# Mutational analysis of a nanobody designed against a DUF1428 protein

The starting design is a 126-residue nanobody (VHH) that sits against the helices and loops of a DUF1428 domain-containing protein from Alphaproteobacteria, mainly through CDR2 and CDR3. All structures here are computed, and each outcome reflects a predicted interface rather than a measured affinity.

Target sequence: MAFIDITVIPVRTADKAAYLEHSTLTTALFKAHGAVSVTETWGADVPEGKLTDFRRAVALQEGETVAVGWITWPDRATRDAGWEALMQDERMADVAPPFDGKRMIYGGFDLLSEV

Starting nanobody: QVQLVESGGGLVQAGGSLRLSCAASGRDVDEYSMGWFRQAPGKEREIVGAIMYFMDRTYYADSVRGRVTISRDYAQNTVYLQMNSLKPEDTAVYYCAATKPRRISLIRLLRGENYWGQGTQVTVSS

Predicted starting complex, target first:
Amino acid sequence: MAFIDITVIPVRTADKAAYLEHSTLTTALFKAHGAVSVTETWGADVPEGKLTDFRRAVALQEGETVAVGWITWPDRATRDAGWEALMQDERMADVAPPFDGKRMIYGGFDLLSEV
Amino acid sequence: QVQLVESGGGLVQAGGSLRLSCAASGRDVDEYSMGWFRQAPGKEREIVGAIMYFMDRTYYADSVRGRVTISRDYAQNTVYLQMNSLKPEDTAVYYCAATKPRRISLIRLLRGENYWGQGTQVTVSS
């Protein structure tokens, strides 16, 4: 059963290119460690809600855009092993995210349905 | 530079539990991947476990997996090592470590490229 890691990230709009470069590298490494696919998106229509919204969820600041990404894994066991291996991968030694990690939201999700 | 001070060591009977603390100053613990290492007399320093810079994903050495837990307290700027079901072979000086800030990999931490605390002694009697 597929397992999905999701991130919601506040990224400075001026850093879009740096974010893409970062995600290109990490995508290659996630796939090398068993991910089926990695998708990264850039906020285009991210409205304010009445009670909550993506902006509030990450304490979005002026000059920032919400980026949402997800990693598809074949199963939970592969995902857990993949993260452990990735954390020890030499190619990750100097990788630093071009965004504020403190405001990132992340979680793992079981695939419920897909048509 | 981050400064690390361990505490909570002591003498405990086999089967017991201890919680070690690593208080950080100068920098926030949430900027670092952090780890706990130990060194028994006459042995090499070895990893016990680590926690990622962000996401709080953890890694544990096989020798302690299932018996230890690493956690952070951002408000107190502290990282903890909870150790349960202690064995005499867990007797060692325990060191807190932090690697280059804002790096998502644990590889530098695992290589020992770290800022180190002074260590705290844990002694497990039979």

Numbering runs sequentially along each chain and follows no antibody scheme. Binder CDR2 covers a largely hydrophobic surface formed by target W83, M87, P97, M104 and Y106. CDR3 follows the target from M87 to P97, combining nonpolar contacts with hydrogen bonds to the backbone. Salt bridges complete the interface: binder D28 and D30 pair with target K102, and binder R57, R65, R108 and R111 with target D5, E84, D94 and E90, respectively.

Each variant is built on and compared with the current lead, initially the starting design.

## D56Y

Predicted binding of the D56Y variant is on a par with the current lead. In CDR2, the aspartate only grazes target Y106, whereas the tyrosine variant forms a backbone hydrogen bond to it. Other contacts shift both ways, with binder D28 losing its salt bridge to target K102. The mutation is not kept.

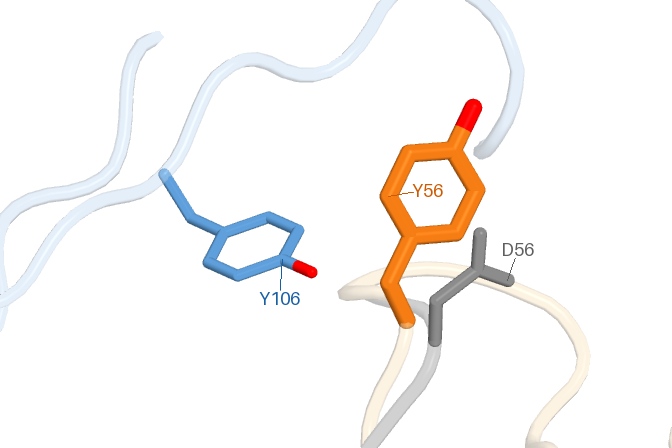
D56Y beside target Y106, with the old side chain in gray, the new one in orange and the target in blue. Here and below, any dashes link polar atoms that lie close in one sampled model; a bond that most other predictions lack is treated as absent in the text.

## Y53T/L110I

The Y53T/L110I mutant looks like a step backward in the model. Binder Y53 in CDR2 rests on target P97, and L110 in CDR3 on target Q88, but neither replacement holds a lasting contact. Lost nonpolar packing is a plausible cause, though the two mutations cannot be separated. Both are dropped.

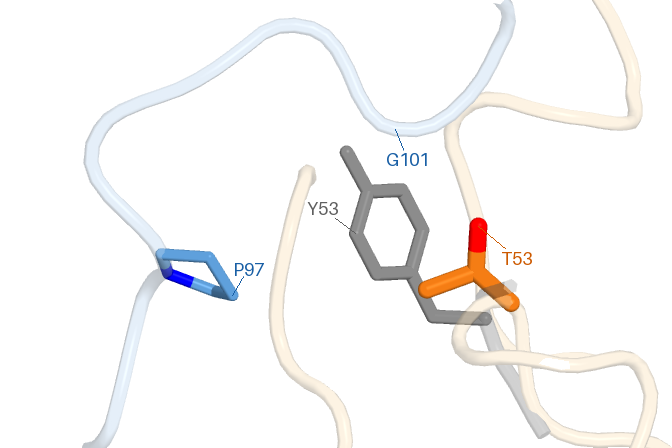
Y53T with target P97 and G101.

## F54Y

The F54Y variant's predicted engagement with the target remains steady. The CDR2 phenylalanine lies against target M104, and tyrosine also reaches target W83 and F99. The wider contact brings no evident benefit, perhaps because a hydroxyl gains little in nonpolar surroundings. The current lead stands.

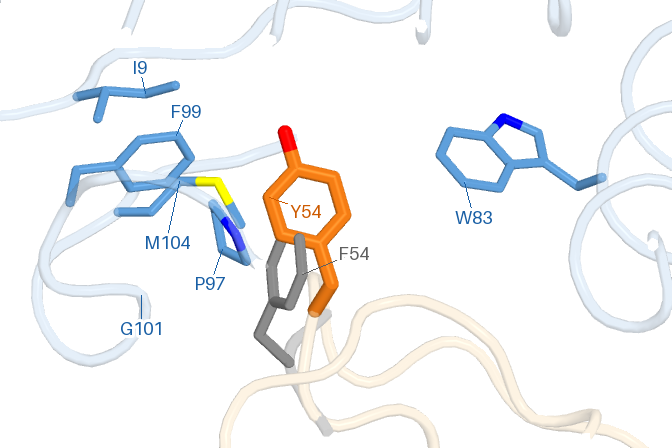
F54Y among target I9, W83, P97, F99, G101 and M104.

## T58I

When T58I is introduced, modelled binding is essentially unchanged. Threonine and isoleucine alike only brush target M87, so this CDR2 side chain probably contributes little. Elsewhere, binder Y53 gains contact with target G101 while some CDR3 contacts lapse. The mutation is set aside.

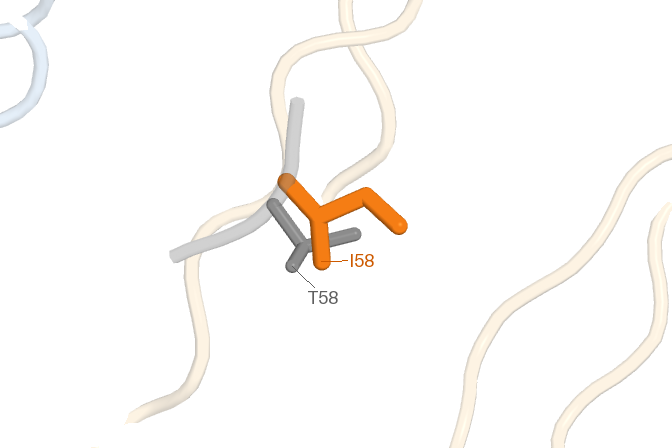
T58I, with no target residue close enough to be drawn.

## M55V/S105N

For M55V/S105N, the prediction is a loss of binding relative to the current lead. Binder M55 spans target W83, M104 and Y106 and makes a backbone hydrogen bond to the last, while the shorter valine hardly reaches them. In CDR3, asparagine touches target M92 and A93 but lacks the serine's hydrogen bond to the target M87 backbone. Either change could be responsible, and neither is kept.

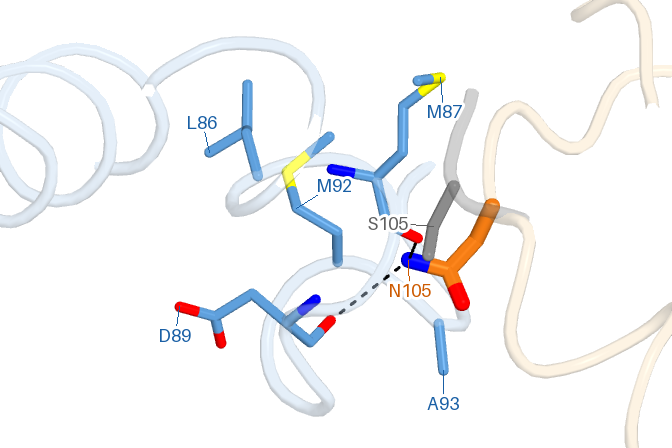
S105N with target L86, M87, D89, M92 and A93.

## D56M

The D56M mutant appears to make no difference to computed binding. Methionine gives up the aspartate's marginal contact with target Y106 and finds no other partner. Since acidic, aromatic and aliphatic residues fare alike, position 56 seems permissive. The current lead is unchanged.

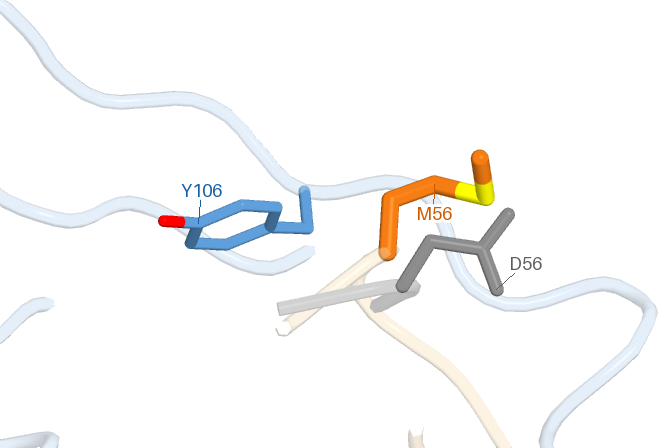
D56M near target Y106.

## M55F/R57V

Engagement of the M55F/R57V variant is expected to fade. Phenylalanine still meets target W83, M104 and Y106, but the backbone hydrogen bond to Y106 disappears. Valine loses the arginine's salt bridge to target D5 and its contact with W83. These losses may outweigh any relief of repulsion from nearby target R79. The pair is discarded.

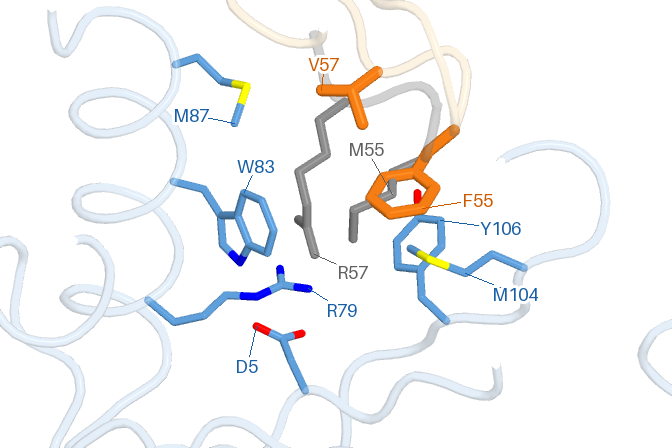
M55F/R57V with target D5, R79, W83, M87, M104 and Y106.

## F54I

Introducing F54I improves predicted binding. Isoleucine keeps the contact with target M104 and adds F99 and G101, although binder I107 loses its backbone hydrogen bond to target M87. Tyrosine also broadened the contacts without benefit, so shape may be what matters: a compact, branched side chain could fit these target loops better than a flat ring. This variant becomes the current lead.

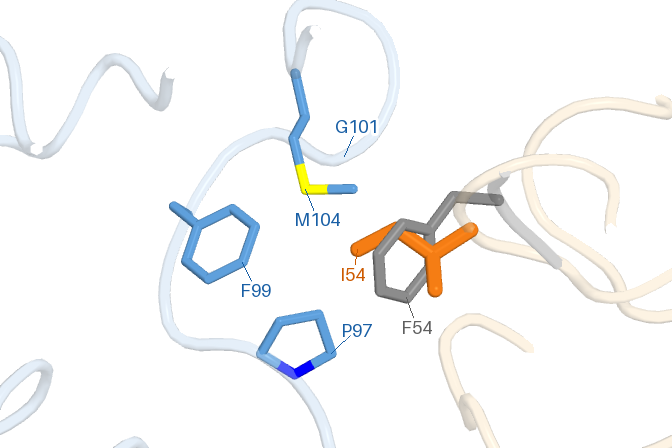
F54I against target P97, F99, G101 and M104.

## L106I

The computed result for L106I is a gain in binding over the current lead. Like leucine, isoleucine at this CDR3 position lies against target M87 and shares a backbone hydrogen bond with it, but it also reaches target Q88. Branching nearer the backbone may suit this helix surface. L106I is carried forward alongside F54I.

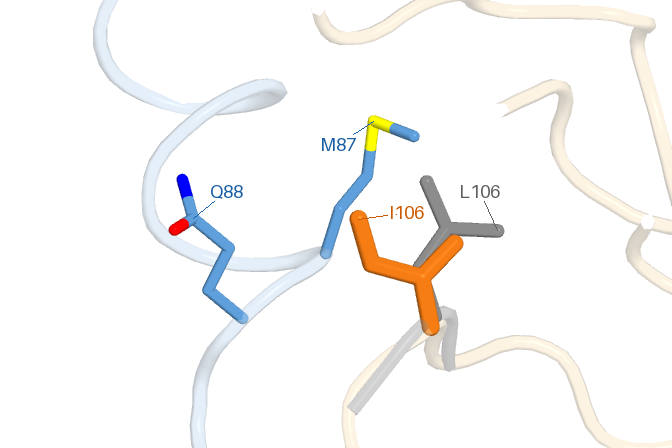
L106I beside target M87 and Q88.

## S33N

In the model, the S33N mutant is a setback. Neither residue at this CDR1 position keeps contact with the target, so the effect is presumably indirect. Binder M52 and M55 lose target W83, and binder Y53 moves from target P97 to G101 and K102, suggesting that the larger side chain disturbs CDR2. Serine is retained.

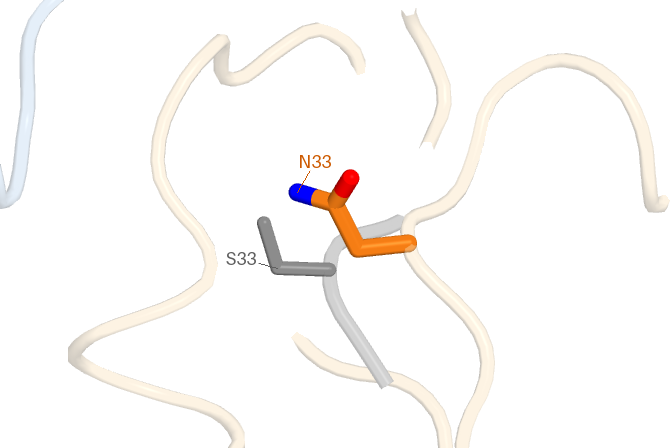
S33N, with no target residue near enough to be shown.

## M52L/R102W

The M52L/R102W variant is predicted to engage the target less well. In the current lead, binder M52 contacts both target W83 and M87, whereas leucine keeps only M87. In CDR3, tryptophan leans on target K102 instead of skimming V95, A96 and P97 as the arginine does, and several other CDR3 contacts lapse. The cause cannot be assigned to one mutation, and both are dropped.

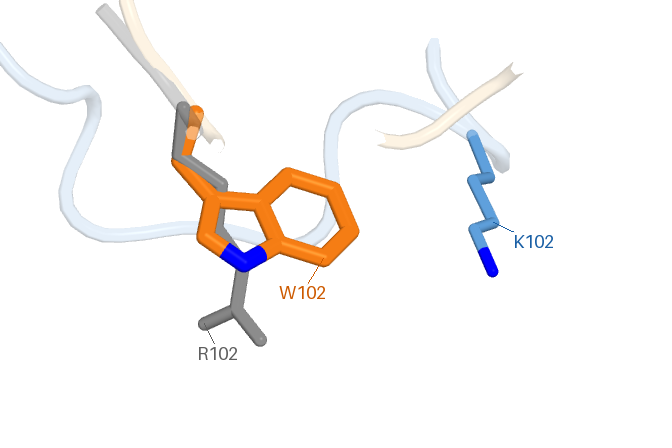
Binder R102W next to target K102.

## D56N/I104Y

With D56N/I104Y in place, predicted binding stays about the same. Asparagine, like aspartate, only grazes target Y106. In CDR3, tyrosine preserves the isoleucine's contacts with target M92 and P97, extends to V95, A96 and H22, and hydrogen-bonds to H22. The backbone hydrogen bond to target V95 is lost, which may offset these additions. Neither mutation is adopted.

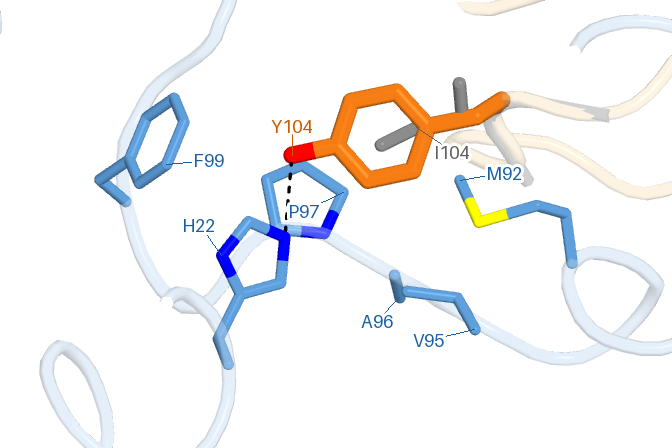
Binder I104Y among target H22, M92, V95, A96, P97 and F99.

## R111I

Modelled binding of R111I falls below that of the current lead. There, this CDR3 arginine lies only loosely against target E90 and A93, and isoleucine makes no persistent contact. Binder I104, R108 and L110 also lose interactions. A positive charge near the acidic target residues may help position the loop, and the arginine stays.

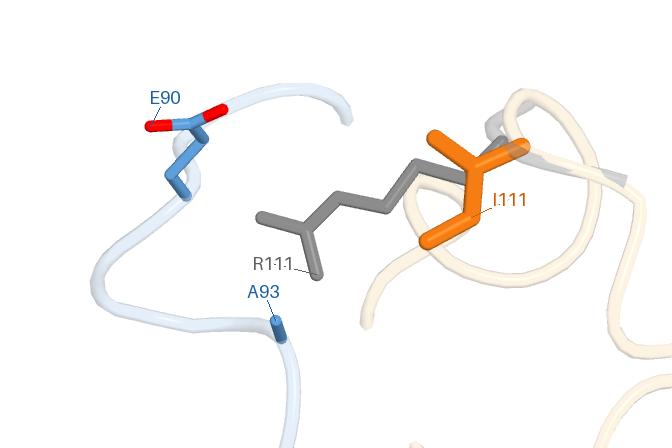
R111I near target E90 and A93.

## T58I/R103F

The T58I/R103F mutant looks neutral in the prediction. Position 58 again only brushes target M87, and phenylalanine in CDR3 covers target D94 and A96 much as the arginine does. Binder R111 gains a salt bridge to target D94, possibly compensating for the charge removed, while some CDR2 packing is lost. The current lead stands.

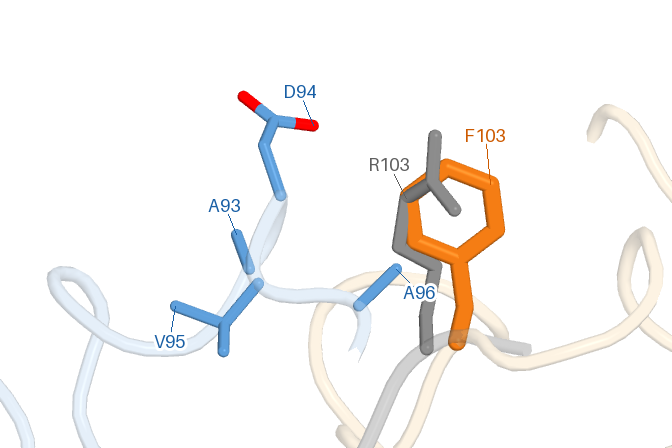
R103F with target A93, D94, V95 and A96.

## S105E

The S105E variant's hold on the target is expected to weaken. Like asparagine before it, glutamate touches target M92 and A93 but forfeits the serine's hydrogen bond to the target M87 backbone. Binder I104 and R108 lose hydrogen bonds too. The site seems to suit a small hydrogen-bond donor, and nearby target D89 and D94 may also repel a carboxylate. Serine is kept.

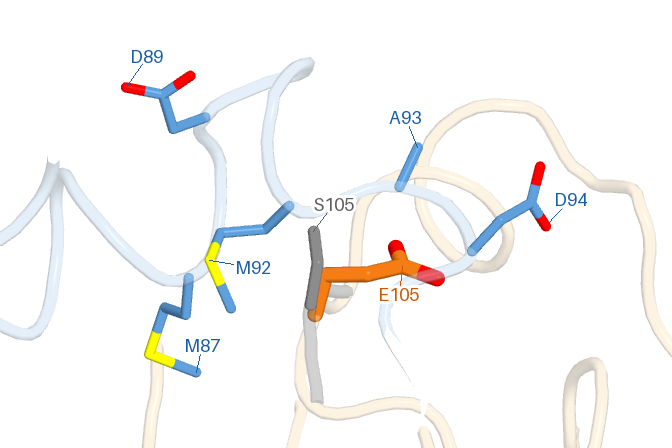
S105E with target M87, D89, M92, A93 and D94.

## R57V/L110D

When R57V/L110D is introduced, computed binding is weakened. Valine contacts target W83 and M87 but cannot replace the arginine's salt bridge, which in the current lead is to target D80. Aspartate loses the leucine's contact with target Q88 and adds negative charge near an acidic surface. Both changes may contribute, and neither is carried forward.

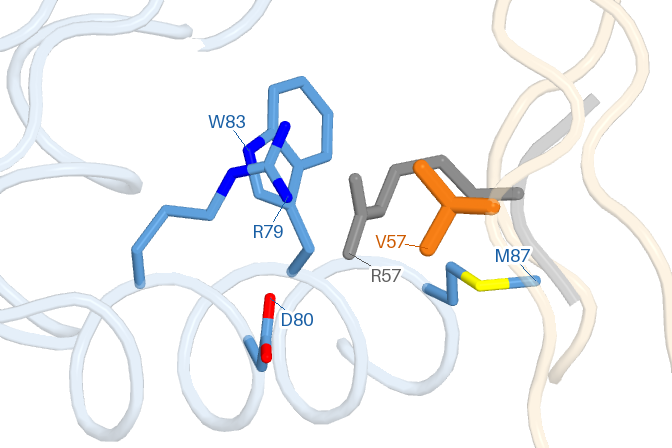
R57V with target R79, D80, W83 and M87.

## T99G/I107V

For T99G/I107V, the model gives a gain in binding over the current lead. Binder position 99 has no stable target contact before or after. Valine retains the isoleucine's contacts with target Q88, E90 and A93 and adds D89. Binder S105 switches its hydrogen bond from the backbone of target M87 to that of M92, and R108 loses its bond to target A93. Glycine's flexibility and the smaller valine may let CDR3 settle differently, but neither can be credited alone. Both are kept.

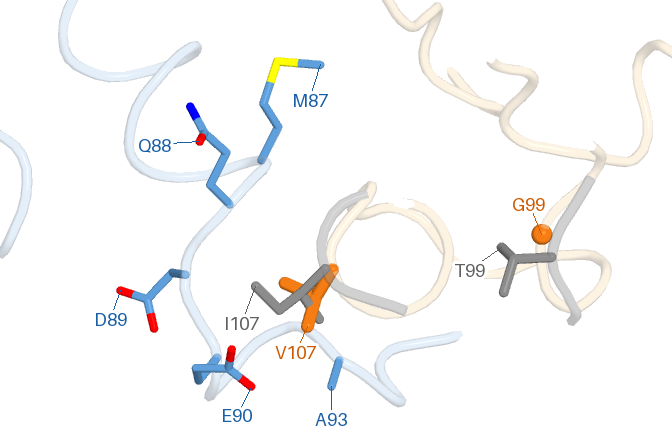
Binder T99G/I107V with target M87, Q88, D89, E90 and A93.

## The final design

The best design is F54I/T99G/L106I/I107V. Its predicted binding is far better than that of the starting nanobody, and its interface is modelled with confidence.

Final sequence: QVQLVESGGGLVQAGGSLRLSCAASGRDVDEYSMGWFRQAPGKEREIVGAIMYIMDRTYYADSVRGRVTISRDYAQNTVYLQMNSLKPEDTAVYYCAAGKPRRISIVRLLRGENYWGQGTQVTVSS

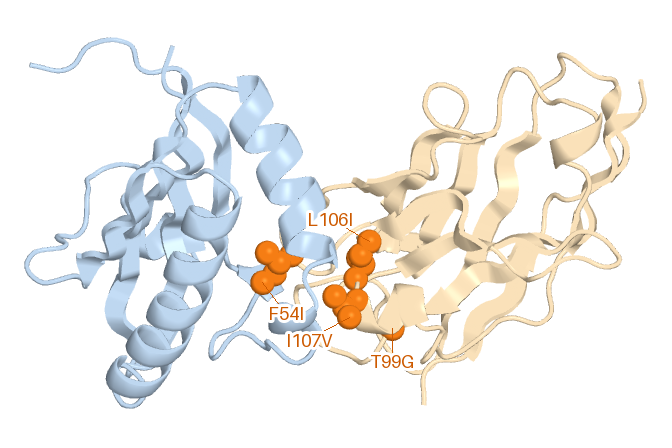
The final complex, with the target in pale blue, the binder in pale orange and the side chains that differ from the start as orange spheres.

## What the target asks of a binder

The predictions favor a hydrophobic CDR2 fitted to target W83, M87 and the loops around P97 and M104. Binder position 54 does best with isoleucine among the residues examined. M52, Y53 and M55 supply the neighboring contacts, and R57 combines packing with a salt bridge. Variants replacing these four fare worse, although each carries a second mutation.

In CDR3, the predictions favor a small serine at 105, bonded to the target backbone, and branched aliphatic residues at 106 and 107 against target M87 to A93, with valine at 107 supported only together with glycine at 99. Position 104 appears to accept isoleucine or tyrosine over target M92 and P97. Complementary charges line the edge, with binder arginines facing target D80, E84, E90 and D94, and binder aspartates facing target K102.

Binder positions 56, 58 and 103 seem tolerant, but their substitutions bring no predicted gain. The models argue against larger or acidic residues at 105, removing the arginine at 111, enlarging S33 to asparagine, and giving up the contact between binder L110 and target Q88, the last seen only in combination with other changes. Overall, they favor modest changes in shape that preserve the existing packing and charge pairing.